# Replacements in an antibody Fv against a DUF488 domain-containing protein

Target, a DUF488 domain-containing protein: MIYTSYFAKLKELEKHNIIPISICGKTPDWYKGLQYKKLAPKYGFFMEWKKNHDNDYYIERFKVEVLDVLDATTVIKELNYLVPNVNGKDIALICYEKPSDFCHRYLVAEWLNQNGFQCEEWRRK

Starting Fv, numbered sequentially along each chain: VH: EVQLVQSGAEVKKPGSSVKVSCKASGGDFRDGSSSWVRQAPGQGLEWMGVIRPRRGRTDYAQKFQGRVTITADESTSTAYMELSSLRSEDTAVYYCARRNRNEFFFVLVYWGQGTLVTVSS VL: NFMLTQPHSVSESPGKTVTISCTRSSGDIEWYGVQWYQQRPGSAPTTVIYRDDERPSGVPDRFSGSIDSSSNSASLTISGLKTEDEADYYCQSGELLKQLIVFGGGTKLTVL

The two are predicted to dock like this:
């Protein structure tokens, strides 16, 4: 199973044996886990977005510059390669923002589902 | 606070076109996208399409692809919706709606008063 | 694509509380969020809730919204019902990459 989540949930993910993989361009200094930067926003449009606060601009640039140049099947294979002994284990693609804030993990989740790979936000059970 | 004022009611014949305007006041026209939503008599709300600020990118609902054209004029803070090849089934109230700054395009906050378009022979 | 399902009608007495549900058929409802619109007869829709639980300026705090992730549903709750609350209520959500906006079928609220 592929989940999405955010850094504040790392302890909960570990408790449920879910392996976190950061999809941020830069992680917190204390984070020592796995990273997959091909799904990170590009610096240029990210810095412009921080200035203009236009979420529609961000969605367009992330689609064109990040998602459209990737193959979802290839991305899944690469994610599985990062995780030692992936058999029977779940992963979570993580970024900074809590669910009430916009984050590119929403776009990645939608993209994976559109390409036939189930992906949903981790919810405490 | 954003206010949206639409053009007046229209009566059209089948096969013709209609162009509805939506003038925004208050706020910056470039800070939000404009969506068009219609409501046939006794029916629910149906999204038609959106035009985004900056480069003027549009997206249309599949049902209207090829018949709807949404444009905007930043100098007059006005969005337009043109629907061609009109049928009697296109009789509806047409609304413009705008998102707030920093929201996704689908977070509609401000609504126009509506424009009745009647298609009859 | 996805659908939003609402009850056709609900009713309740003045002063009481009513809850209108909205269930999303696919995609995480908490992820995409939900808007709620009020439409009185003969009038344009007005936004009463956006982003699940936010009220636009001028909307009384007796209107509240919530999400239940386990059922993939949203709720609009109206407390202290007034006769002026009698209207049609629509939930609405979307998708980011597919550029979709989808409305629920609407719920007619009758205040007895």
């Amino acid at each position: 199973m592929i989940y999405t989540s955010y850094f504040a949930k790392l302890k909960e993910l570990e408790k449920h044996n879910i392996i976190p993989i950061s999809i941020c361009g830069k992680t917190p200094d204390w984070y020592k886990g796995l990273q997959y930067k091909k799904l990170a926003p590009k610096y240029g449009f990210f810095m412009e977005w921080k200035k203009n606060h236009d979420n529609d601009y961000y969605i367009e640039r992330f689609k064109v510059e990040v998602l459209d140049v990737l193959d979802a099947t290839t991305v899944i294979k690469e994610l599985n390669y990062l995780v030692p002994n992936v058999n029977g284990k779940d992963i979570a693609l993580i970024c900074y923002e809590k669910p009430s804030d916009f984050c590119h993990r929403y776009l990645v989740a939608e993209w994976l589902n559109q390409n036939g790979f189930q992906c949903e936000e981790w919810r405490r059970k | 606070e954003v206010q949206l004022v639409q053009s007046g009611a229209e009566v059209k014949k089948p096969g013709s076109s209609v162009k509805v305007s939506c003038k925004a006041s208050g706020g910056d026209f470039r800070d939000g996208s404009s969506s068009w939503v219609r409501q046939a008599p006794g029916q629910g709300l149906e999204w038609m399409g959106v035009i985004r600020p900056r480069r003027g990118r549009t997206d249309y609902a599949q049902k209207f692809q090829g018949r709807v054209t949404i444009t905007a004029d930043e100098s007059t803070s006005t969005a337009y919706m043109e629907l061609s090849s009109l049928r009697s089934e296109d009789t509806a109230v047409y609304y413009c709606a705008r998102r707030n700054r920093n929201e996704f395009f689908f977070v509609l906050v401000y609504w126009g008063q509506g424009t009745l378009v009647t298609v009859s022979s | 694509n996805f659908m939003l399902t609402q009850p056709h009608s609900v009713s309740e007495s003045p002063g009481k509380t009513v809850t209108i549900s909205c269930t999303r058929s696919s995609g995480d409802i908490e992820w995409y969020g939900v808007q709620w619109y009020q439409q009185r007869p003969g009038s344009a829709p007005t936004t009463v809730i956006y982003r699940d639980d936010e009220r636009p300026s001028g909307v009384p705090d007796r209107f509240s919204g919530s999400i239940d992730s386990s059922s993939n549903s949203a709720s609009l709750t109206i407390s202290g019902l007034k006769t002026e609350d009698e209207a049609d209520y629509y939930c609405q959500s979307g998708e980011l990459l597919k550029q979709l906006i989808v409305f629920g079928g609407g719920t007619k609220l009758t205040v007895l």

All structures and outcomes described here were predicted computationally, and none was measured.

## VH R55F

Computed binding went up with VH R55F. The CDR-H2 arginine had made no stable contact, whereas phenylalanine rested against target Y57 and E60, probably burying previously unused surface. This mutant became the baseline.

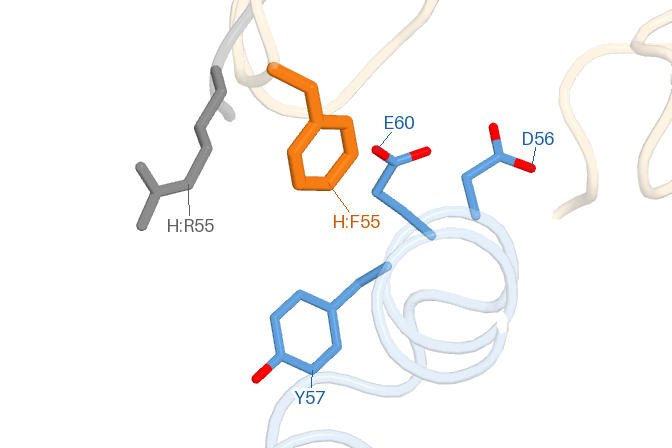
VH R55F with target D56, Y57 and E60 (old side chain gray, new orange, target blue). Dashes in these pictures mark polar contacts in a single prediction; only those that persist from model to model count as bonds in the text.

## VL W31Y and E95L

This pair raised computed binding and was kept. VL Y31 retained the tryptophan's contacts with target Y106, A109 and E121 and added a hydrogen bond to target T4. VL L95 lay against target E110, where the glutamate had brought two negative charges together. Either the new bond or relief of repulsion could explain the gain.

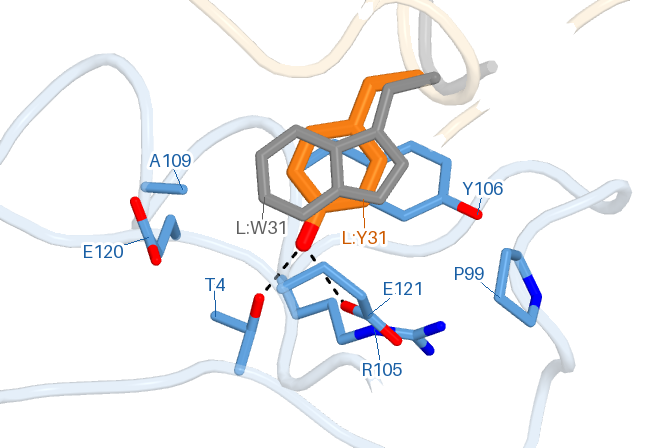
VL W31Y with target T4, Y106, A109 and E121.

## VH N102S with VL L95K and L96R

Computed binding fell sharply, and the baseline stood. The two leucines had covered target I59, L107 and E110, a partly nonpolar patch that may suit charged side chains poorly. The mutant could not be placed reliably on the target, so no contacts supported that explanation.

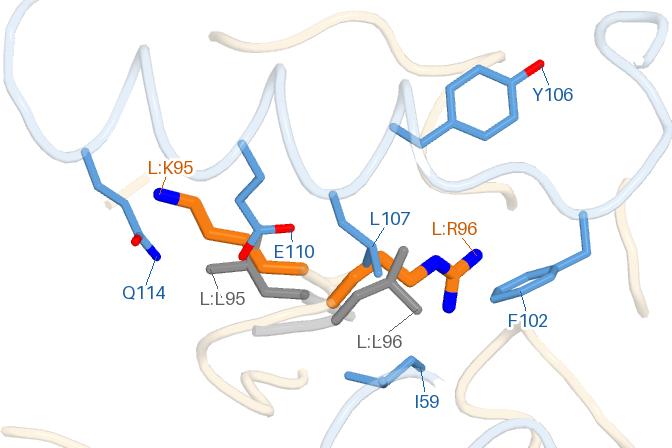
VL L96R and L95K with target I59, L107 and E110.

## VH R99K with VL L95F

These replacements left computed binding about level and were not kept. VH R99 had formed salt bridges with target D54 and D56, and lysine preserved the latter. VL F95 met target E110 as leucine had. Conserving charge at one site and nonpolar character at the other appeared tolerable.

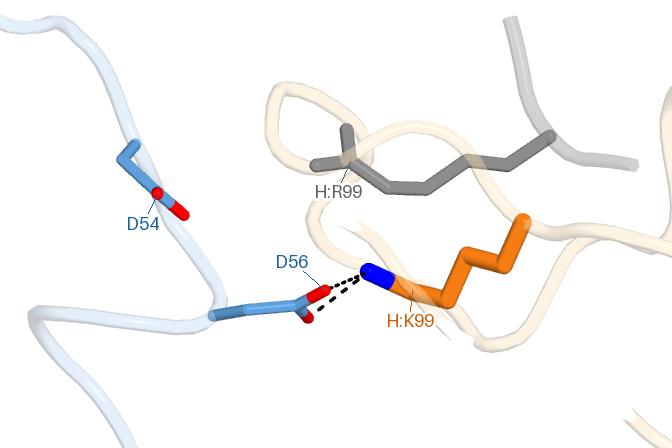
VH R99K with target D54 and D56.

## VH F104L with VL L95P and L96Y

A large drop in computed binding ruled out this mutant. VH F104 had nestled against target N55, I59 and F102, with VL L96 also reaching target I59. Losing the ring or constraining CDR-L3 with proline might have been costly, but the modelled complex was too uncertain to tell.

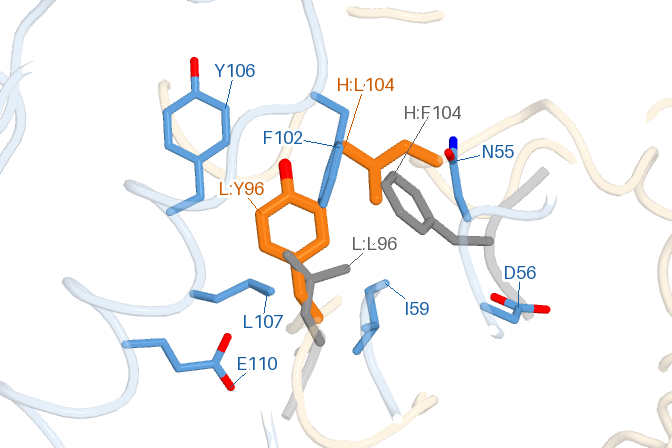
VL L96Y and VH F104L with target N55, I59, F102 and L107.

## VH N102G and F106T with VL K98Y

Computed binding went up markedly, making this the new baseline. VL Y98 kept the lysine's backbone hydrogen bond to target E110, lay against target E110, W111 and Q114, and hydrogen-bonded to target N115. Before and after replacement, VH 102 only grazed the target and VH 106 made no lasting contact. The tyrosine was therefore the likeliest contributor, although it was not tested alone.

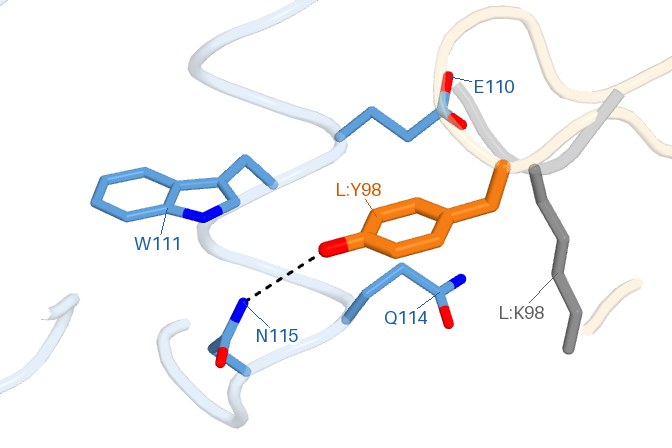
VL K98Y with target E110, W111, Q114 and N115.

## VL Y32H, L95Y and L96N

The mutant lowered computed binding and was discarded. VL H32 lacked the tyrosine's hydrogen bond to target E110, while VL Y95 still touched that residue. VL N96 kept the leucine's contacts but set a polar amide against nonpolar target I59, plausibly a poorer match.

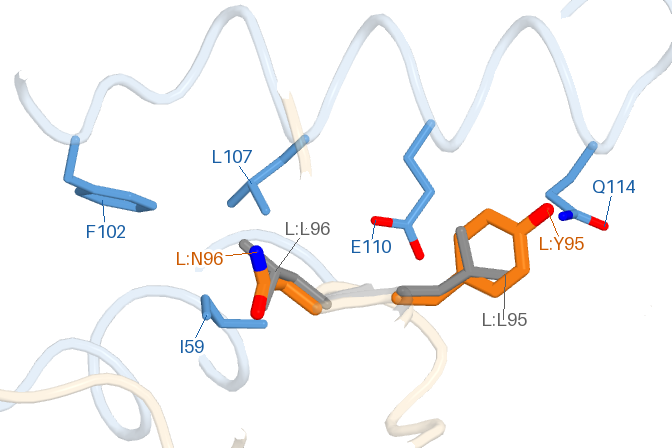
VL L96N and L95Y with target I59, L107 and E110.

## VH R52S with VL L95S and Y98K

Computed binding dropped far below the baseline. VH S52 lost the arginine's salt bridges to target D56 and E60. VL S95 and K98 only brushed target E110, and the tyrosine's contacts with target W111 and N115 disappeared. Both chains thus gave up interactions, and their shares of the loss could not be separated.

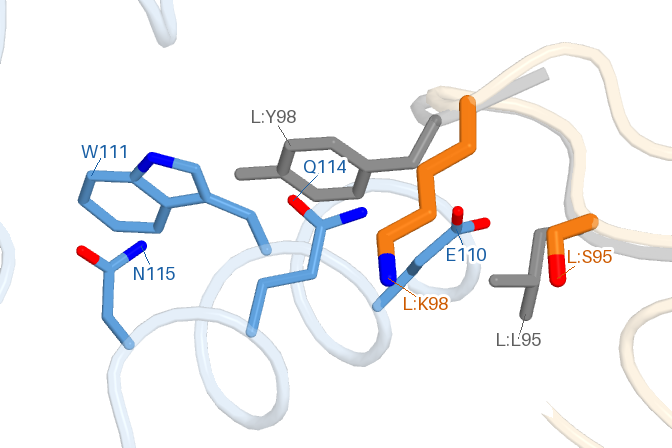
VL Y98K and L95S with target E110, W111, Q114 and N115.

## VL L95E, Y98K and L100I

Here computed binding went down, leaving the baseline in place. VL E95 again put a negative charge beside target E110, and VL K98 reached target Q114 but not W111 or N115. Repulsion and lost packing were plausible causes, since neither residue at VL 100 engaged the target steadily.

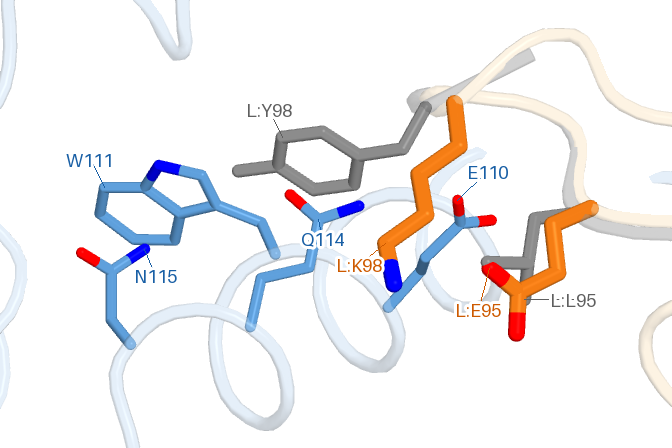
VL Y98K and L95E with target E110, W111, Q114 and N115.

## VH R99E

This single replacement reduced computed binding and was rejected. A salt bridge to target D56 gave way to two neighboring carboxylates, and VH R52 also lost its bridge to that aspartate. Together with the tolerated lysine, this suggested that the acidic patch favored a positive charge at VH 99.

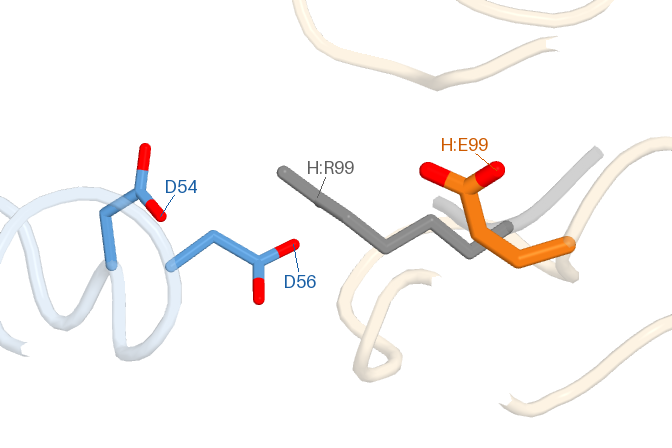
VH R99E with target D54 and D56.

## VL Y31L, L96Y and Y98H

Computed binding declined, so the baseline was retained. VL L31 could not make the tyrosine's hydrogen bonds to target T4 and E121. VL H98 bonded to target E110 and Q114 but lost target W111 and N115. VL Y96 gained contacts with target F102, Y106 and L107, yet any benefit did not offset the other changes.

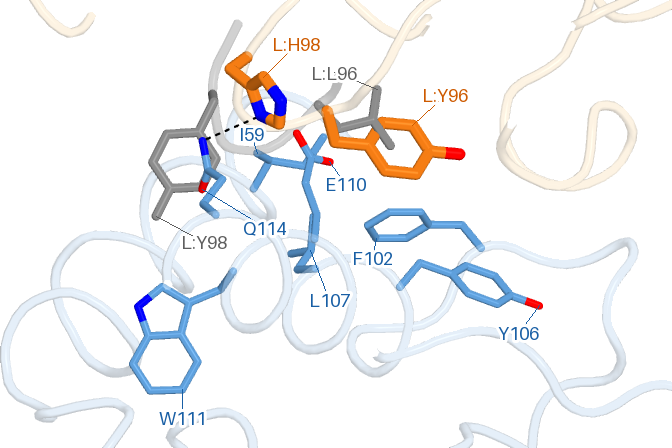
VL L96Y and Y98H with target F102, Y106, L107, E110 and Q114.

## VH R52A and R54Y with VL Y98N

These replacements sent computed binding steeply down and were dropped. VH Y54 engaged target D54, D56 and Y57, where arginine had made only glancing contact. However, VH A52 lost the salt bridges to target D56 and E60, and VL N98 hydrogen-bonded to target Q114 without reproducing the ring's packing. These losses apparently outweighed the additions.

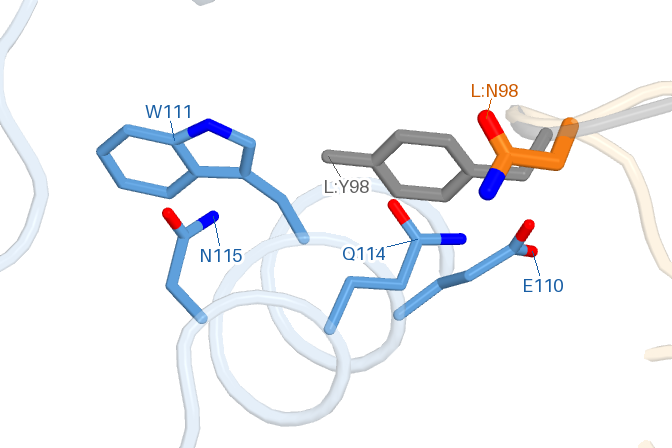
VL Y98N with target E110, W111, Q114 and N115.

## VL Y31V and Y98K

Computed binding was much lower, and neither replacement was kept. VL V31 still touched target Y106 but lost the hydrogen bonds to target T4 and E121. VL K98 retained only its backbone bond to target E110. One or both tyrosines evidently mattered, probably by combining a broad ring with a hydroxyl.

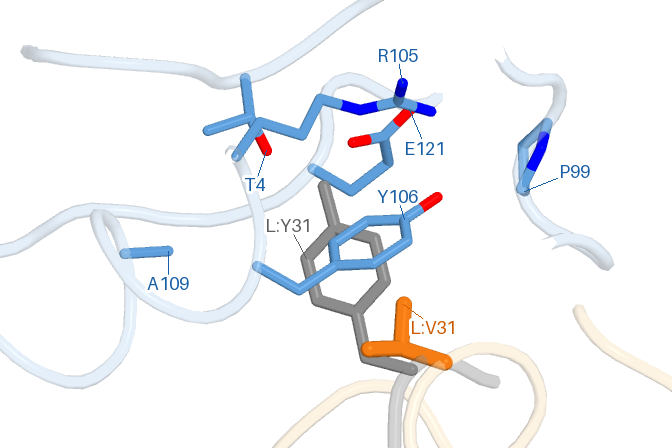
VL Y31V with target T4, Y106 and E121.

## VH R57D with VL E30F and L97I

Computed binding rose, and all three replacements were carried forward. VL F30 extended the glutamate's contact with target P99 to target Y106 and E121, while VL I97 traded target W111 for L107. VH D57 made no stable contact, removing both the arginine's salt bridge to target E60 and its proximity to positively charged target K63. Added packing or reduced repulsion may have helped, even as VH R52 lost its salt bridges.

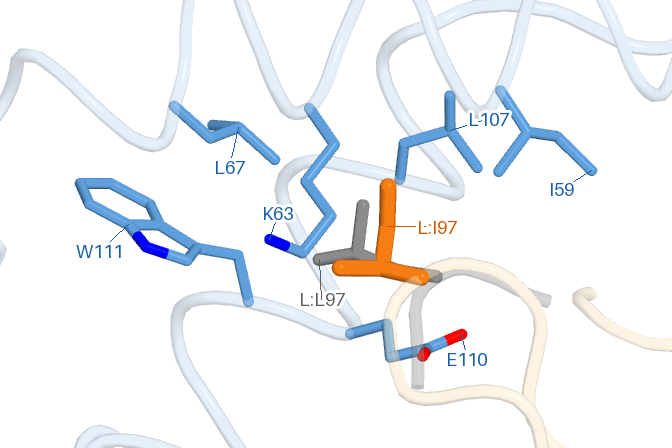
VL L97I with target K63, L67, L107, E110 and W111.

## VH R55F, R57D, N102G and F106T with VL E30F, W31Y, E95L, L97I and K98Y

The best design combined these replacements, and its computed binding was far above that of the starting Fv.

Final sequence: VH: EVQLVQSGAEVKKPGSSVKVSCKASGGDFRDGSSSWVRQAPGQGLEWMGVIRPRFGDTDYAQKFQGRVTITADESTSTAYMELSSLRSEDTAVYYCARRNRGEFFTVLVYWGQGTLVTVSS VL: NFMLTQPHSVSESPGKTVTISCTRSSGDIFYYGVQWYQQRPGSAPTTVIYRDDERPSGVPDRFSGSIDSSSNSASLTISGLKTEDEADYYCQSGLLIYQLIVFGGGTKLTVL

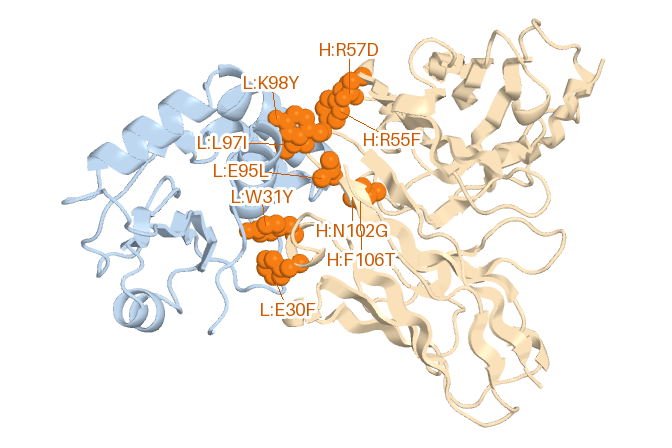
The final complex, with the target pale blue, the binder pale orange and the replaced side chains as orange spheres.

Overall, the predictions favored a CDR-L3 that held target E110 through backbone hydrogen bonds from VL 96–98, with nonpolar side chains at VL 95–97 and tyrosine at VL 98. They also favored a positive charge at VH 99 facing target D54 and D56, phenylalanine at VH 55 and, less certainly, tyrosine at VL 31. VH F104 and VL F30 supplied further aromatic contacts, although their effects were not isolated.

The predictions argued against acidic residues at VH 99 or VL 95. Every mutant that removed VL Y98, replaced VL L96 or shortened VH R52 also lost computed binding, though always alongside other replacements.